Scientist: The target is the purine-binding chemotaxis protein CheW from Euryarchaeota.

Target sequence: MATYSVEAQAAPEEEGHAFSAPVQTQSRIRTKGAGTIQVVEFILGNELFAIDLFDTREVITQTEVTPLPSTPSYLKGIIDLRGMITTIIDLKDLMHITTEASGKNKSRIIVLDRSITDKPIGILVDDVFSVTTYSQEDIDKDNTASQKSHRDILGVIRKKAKVVGEKDKSGLIVWLDIRTMITKIESDL

Starting minibinder: SRRAREARRILYDHLSRQISLYQAYDKYIDENEGSLSGEERRRAKALFDRLMDQIDREYEEKIAAL

This is the structural model for those sequences.
């Protein structure tokens, strides 16, 4: 039954049909279970970061966030996400990153998995780049703590450039333990 | 867990579809910035919103079917 490597990219040129094909991609991912991680990659300032896919629930376009008075600066406010009041954390502020992202209004909210806290939480980031699978050979856990020991860093992922014409696809990605970071501030939520 | 593995696969696909749509939309807007009328921008945004809604509904249906 190998007649369709089925993620056939069968619909890259048929925009109305592109969404019917993504399920087919999943069959190949199953063969990479051992020693791999799946992450959501995003940007804070000019740097790439990643969190585990399974700490996330969805990505949404930044919407108007309602500020809360007398809260820490990293607590951006709340939004109404389909009837659920969701707390928005400014991740760049929480991590004390002051580099300004250059670019247009690409900010996104990554809504976190509910197993992290009792409350719905999202993190505000400067852009969301991809969902990607990496193998253990792409990861360096031993080199991450030297300068930033207080940031709950799980490791560094070495991202390779893949295609001509995509200029910012290689580099180092800081792999964050978002669950631990959020747990540390749980009393403020 | 077979259900947990399937949910993970569905989530992976869902986020991948969302990101691909964002990137395609952003690229279209960026490449045509000086040449789009206000009406053309509104039409592109409306299409983007409709497609994102469809992606979200399909995800919810797949999760509900587990």
């Amino acid at each position: 039954m190998a007649t369709y490597s089925v993620e056939a990219q069968a619909a890259p040129e048929e925009e109305g049909h592109a969404f019917s094909a993504p399920v087919q991609t999943q069959s190949r991912i199953r063969t990479k279970g051992a020693g791999t991680i799946q992450v959501v990659e995003f940007i804070l300032g000019n740097e790439l970061f990643a969190i585990d896919l399974f700490d996330t629930r969805e990505v949404i376009t930044q919407t108007e966030v309602t500020p809360l008075p007398s809260t820490p600066s990293y607590l951006k406010g709340i939004i109404d996400l389909r009837g659920m009041i969701t707390t928005i954390i400014d991740l760049k502020d929480l991590m004390h990153i002051t580099t300004e992202a250059s670019g247009k209004n690409k900010s996104r909210i990554i809504v976190l998995d509910r197993s992290i806290t009792d409350k719905p939480i999202g993190i505000l980031v400067d852009d969301v780049f991809s969902v990607t699978t990496y193998s253990q050979e792409d990861i360096d856990k031993d080199n991450t703590a030297s300068q930033k020991s207080h940031r709950d860093i799980l490791g560094v992922i070495r991202k390779k450039a893949k295609v001509v014409g995509e200029k910012d696809k290689s580099g180092l990605i800081v792999w964050l333990d978002i669950r631990t970071m959020i747990t540390k501030i749980e009393s403020d939520l | 867990s077979r259900r947990a593995r399937e949910a993970r696969r569905i989530l992976y696909d869902h986020l991948s579809r969302q990101i691909s749509l964002y990137q395609a939309y952003d690229k279209y807007i960026d490449e045509n910035e000086g040449s789009l009328s206000g009406e053309e921008r509104r039409r592109a945004k409306a299409l983007f919103d409709r497609l994102m809604d469809q992606i979200d509904r399909e995800y919810e249906e797949k999760i509900a079917a587990l």

All structures and binding effects here are computed predictions, untested by experiment.

What happens with D30T and E33D in the binder?

Colleague: The score is essentially unchanged, so the parent stays. Binder position 30 only grazes target Lys104 either way. In the binder's loop, the shorter Asp33 loses the salt bridge that Glu33 makes to that lysine, suggesting the bridge matters little.

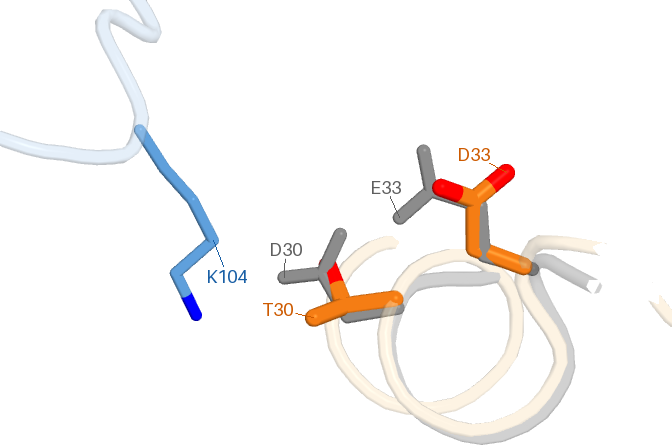
D30T and E33D near Lys104, with the old binder overlaid on the new pose, old side chains gray, new ones orange and target residues blue. Only one of the repeated predictions is pictured each time, with dashes for its possible hydrogen bonds; only those that persist from model to model count as bonds in the text.

Scientist: And E33L with K62R?

Colleague: This variant ties with the parent and is set aside. Leucine cannot form the bridge to target Lys104, and the binder repositions. Position 62, in its second helix, has no lasting target contact as lysine or arginine.

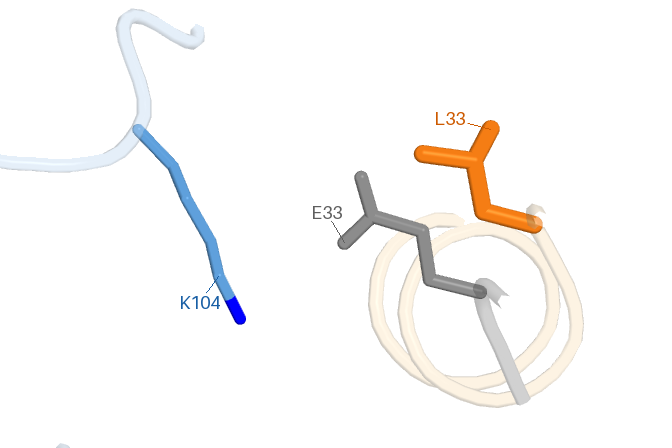
E33L with target Lys104.

Scientist: What about Y22M, in the first helix?

Colleague: It is far superior by the score and becomes the parent. Binder Tyr22 rests against target strand residues Val59, Thr61 and Arg108; Met22 keeps these and adds Ile60. A flexible, nonpolar chain probably fits this surface better than a rigid ring. Binder Leu15 also trades target Leu53 and Glu58 for Val59.

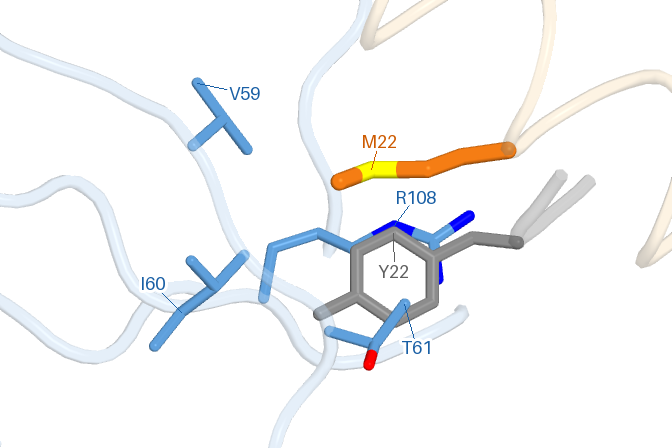
Y22M with target Val59, Ile60, Thr61 and Arg108.

Scientist: How do S16T and Y25H fare together?

Colleague: They are expected to enhance affinity, and both carry forward. Binder Ser16 only brushes target Val131, whereas Thr16 lies against target Gln9. Binder Tyr25 has no persistent partner, but His25 touches and hydrogen-bonds to target Tyr4. The binder also moves, so the credit cannot be assigned to either mutation.

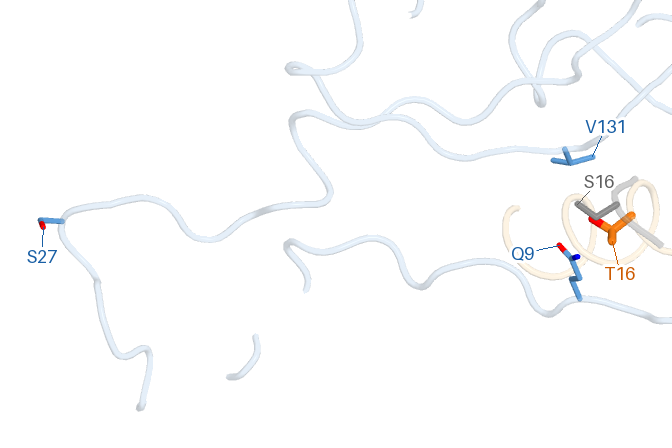
S16T with target Gln9, Ser27 and Val131.

Scientist: What does E33A do?

Colleague: It makes no appreciable difference to the score and is not kept. In this parent, binder Glu33 already lacks a stable target contact, and alanine makes none either.

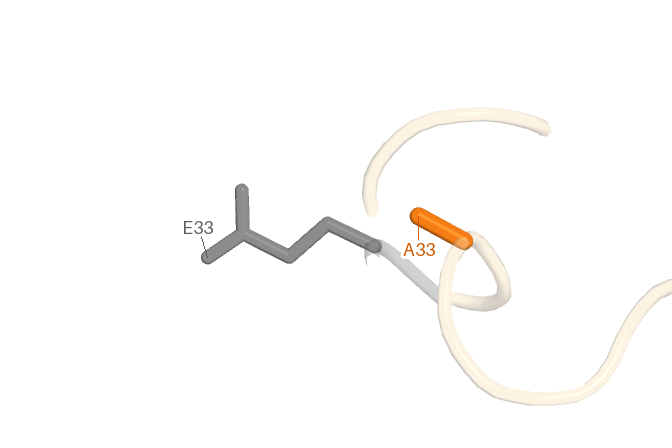
E33A, with no target residue close enough to draw.

Scientist: And H25N?

Colleague: Predicted affinity holds level, and the parent keeps histidine. Binder Asn25 gives up both the hydrogen bond and the packing with target Tyr4. Those interactions therefore seem dispensable, despite appearing alongside the earlier gain.

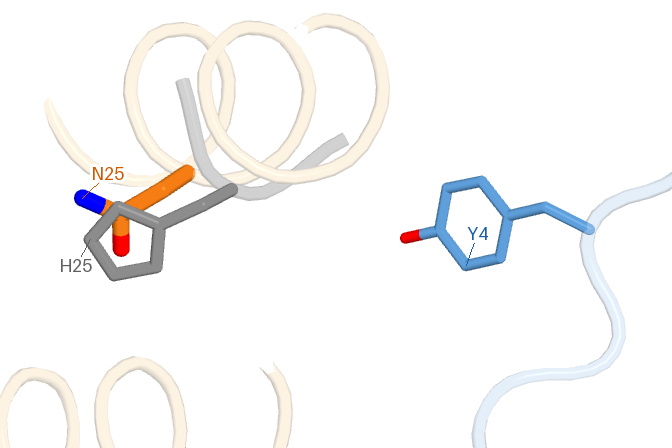
H25N with target Tyr4.

Scientist: What comes of L11M?

Colleague: The variant is inferior by the score, so Leu11 stays. Both binder side chains meet Leu53 and Phe54 on a target helix, and methionine also reaches Arg57. However, binder Gln18 stops packing against target Val59. Branched leucine may seat the binder's helix better, despite its shorter reach.

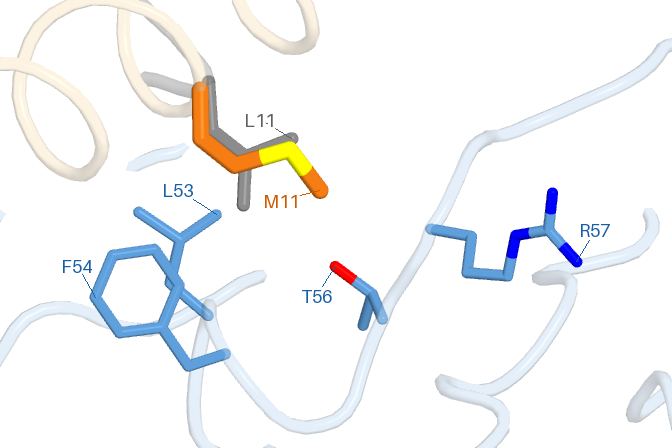
L11M with target Leu53, Phe54, Thr56 and Arg57.

Scientist: How about R8Q?

Colleague: The two score about equally, leaving the parent in place. Binder Arg8 and Gln8 both lean on target Phe54, so that contact apparently needs no positive charge.

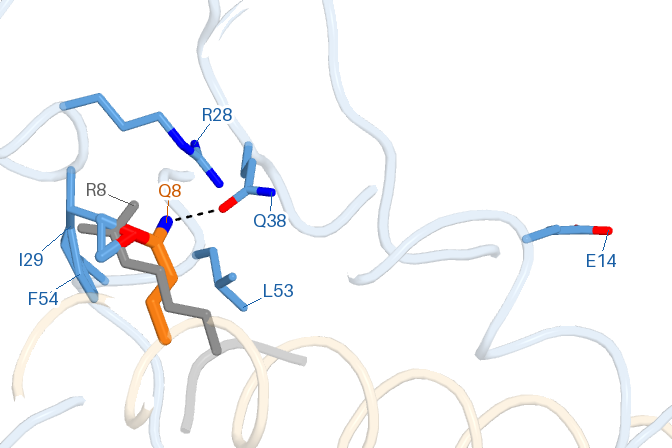
R8Q with nearby target residues, including Gln38, Leu53 and Phe54.

Scientist: What if Y12R is paired with D26E?

Colleague: The pair is expected to reduce affinity and is dropped. Binder Arg12 hydrogen-bonds to target Gln38 and Thr133, but loses Tyr12's bond to the Val131 backbone and its contacts with Ala11 and Pro12. Binder Glu26 retains the salt bridge to target Arg108 while approaching the similarly charged Asp127. Either mutation could be responsible.

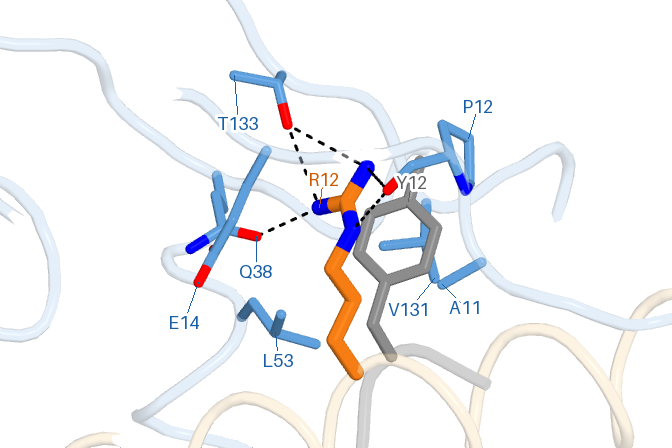
Y12R with nearby target residues, including Gln38, Leu53, Val131 and Thr133.

Scientist: And Q18M?

Colleague: By the score it is inferior, and Gln18 remains. This binder glutamine nestles against target Val59 and hydrogen-bonds to its backbone. Methionine lacks the amide for that bond and hardly reaches Val59, which binder Leu15 also loses. These losses may together explain the decline.

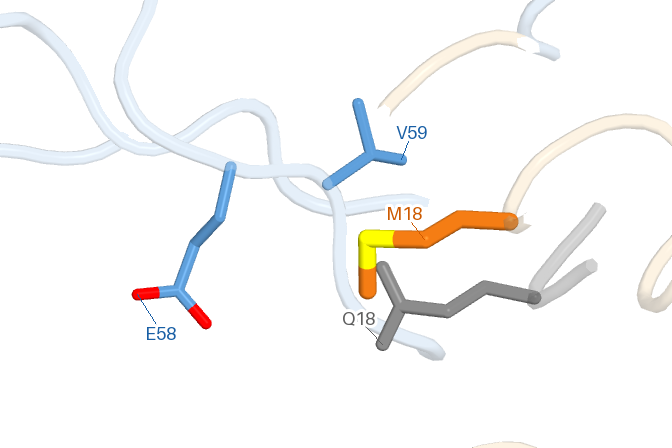
Q18M with target Glu58 and Val59.

Scientist: What about R9V with Q18I?

Colleague: Expected affinity is about the same, so neither is adopted. Binder Val9 loses Arg9's contact with target Ala11, and Ile18 forfeits the bond to the Val59 backbone. Meanwhile, binder Tyr12 gains a hydrogen bond to target Thr133, and Leu15 meets Thr56. These may compensate, so Gln18's bond is not indispensable.

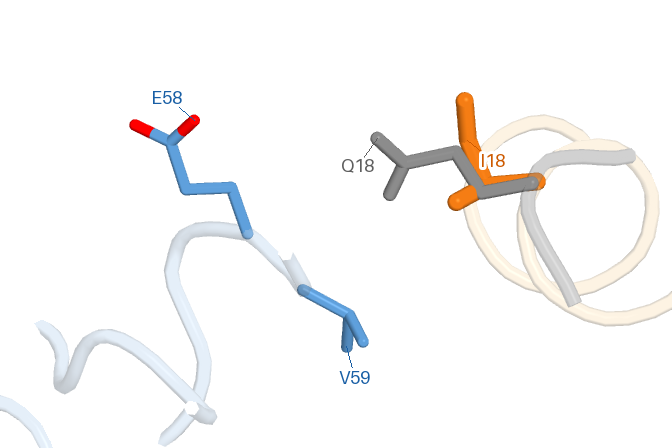
Q18I with target Glu58 and Val59.

Scientist: How does D13T fare?

Colleague: It is superior by the score and becomes the new parent. Binder Asp13 skims target Gln9, Ala10 and Ala11, while Thr13 skims Glu15 as the binder settles differently. Removing a negative charge near the target's Glu14 and Glu15 might help, but the contacts offer no clear explanation.

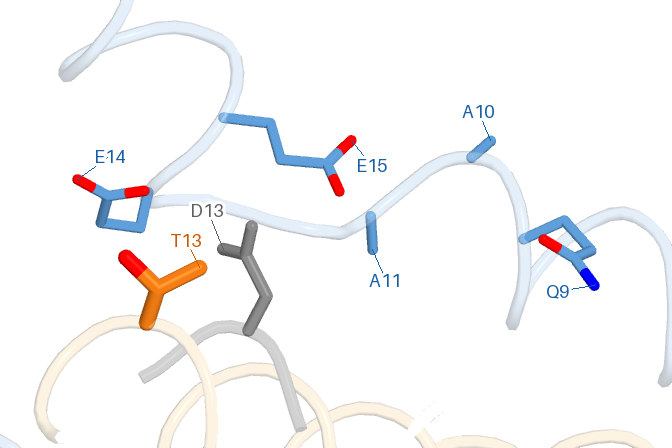
D13T with target Gln9, Ala10, Ala11, Glu14 and Glu15.

Scientist: And L11M combined with L47S?

Colleague: Affinity is expected to fall, so the parent stands. Binder Met11 adds target Thr56 and Arg57, but the binder moves and its Gln18 again loses packing with Val59. In the second helix, the small, polar Ser47 gives up Leu47's contact with target Tyr4. Both mutations may contribute, though L11M also scores lower on its own.

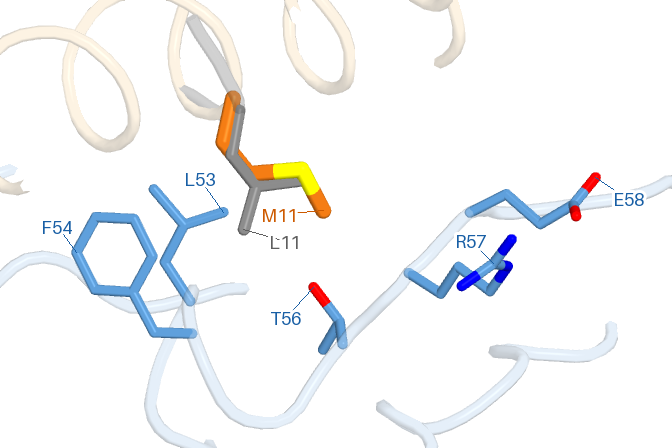
L11M with target Leu53, Phe54, Thr56, Arg57 and Glu58.

Scientist: What do R5S and Y12L do?

Colleague: Together they are inferior by the score and are discarded. Binder position 5 has no regular target partner before or after. Binder Leu12 still meets target Leu53 and Val131, but loses Gln38 and the bond to the Val131 backbone. Losing tyrosine is the likelier cause, although it is not isolated here.

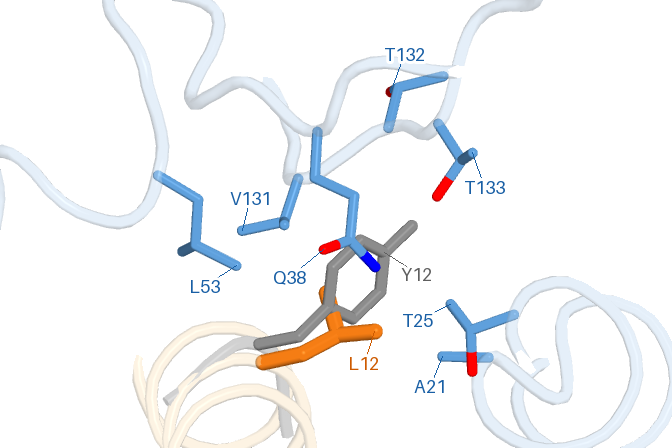
Y12L with nearby target residues, including Gln38, Leu53 and Val131.

Scientist: And K27R with F48V?

Colleague: This variant is expected to reduce affinity, and neither mutation is kept. Binder Arg27 loses Lys27's faint contact with target Glu7. Binder Phe48 only brushes target Tyr4 and Thr61, whereas Val48 sits against Tyr4. The contacts do not account for the decline.

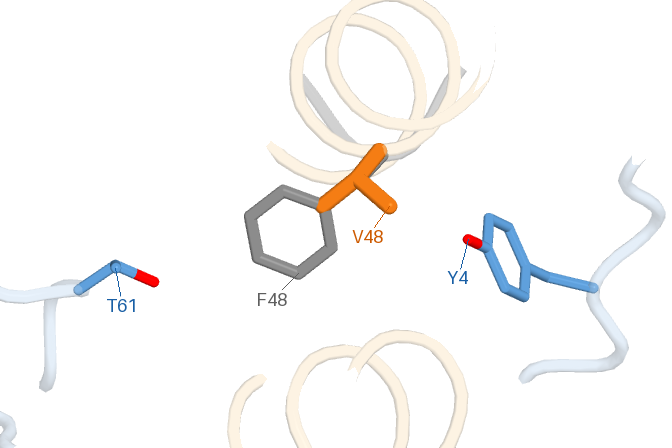
F48V with target Tyr4 and Thr61.

Scientist: Which design is best overall?

Colleague: The one carrying D13T, S16T, Y22M and Y25H. It is far superior to the start by the score, and its interface is predicted with confidence.

Its sequence: SRRAREARRILYTHLTRQISLMQAHDKYIDENEGSLSGEERRRAKALFDRLMDQIDREYEEKIAAL

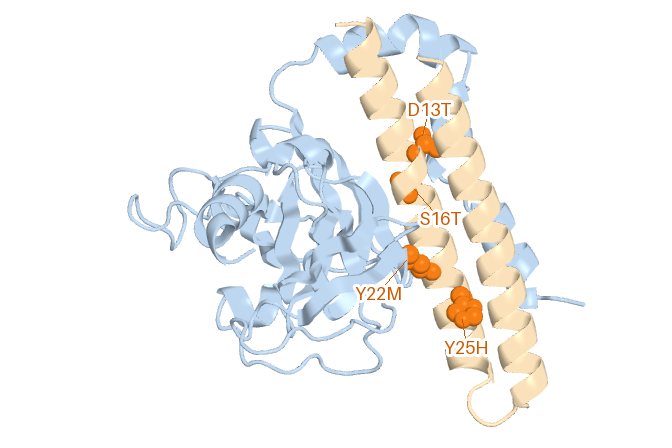
The final complex, with the target pale blue, the binder pale orange and side chains that differ from the start as orange spheres.

Scientist: So what does this target want from a binder?

Colleague: The predictions favor a helix laying nonpolar side chains along the target's strands and its Leu53–Phe54 patch. The clearest preference is for flexible methionine over tyrosine at binder position 22, against target Val59, Ile60 and Arg108. Binder Leu11 and Leu15 cover target Leu53, and Ile19 covers Val128 and Ser130. Tyrosine appears to suit position 12, combining a broad ring with a hydrogen bond to the target's Val131 backbone.

Polar side chains complete the modelled interface. Binder Gln18 and Gln23 bond to the backbones of target Val59 and Phe129, and binder Asp26 pairs with target Arg108, though it lies near Asp127. Threonine is favored over aspartate at binder position 13. Binder His25, Tyr28 and Leu47 gather around target Tyr4, but positions 25, 8 and 33 tolerate the substitutions tried.

The predictions argue against methionine at binder positions 11 and 18 and, less firmly because those mutations come in pairs, against replacing Tyr12 or shrinking Leu47 or Phe48.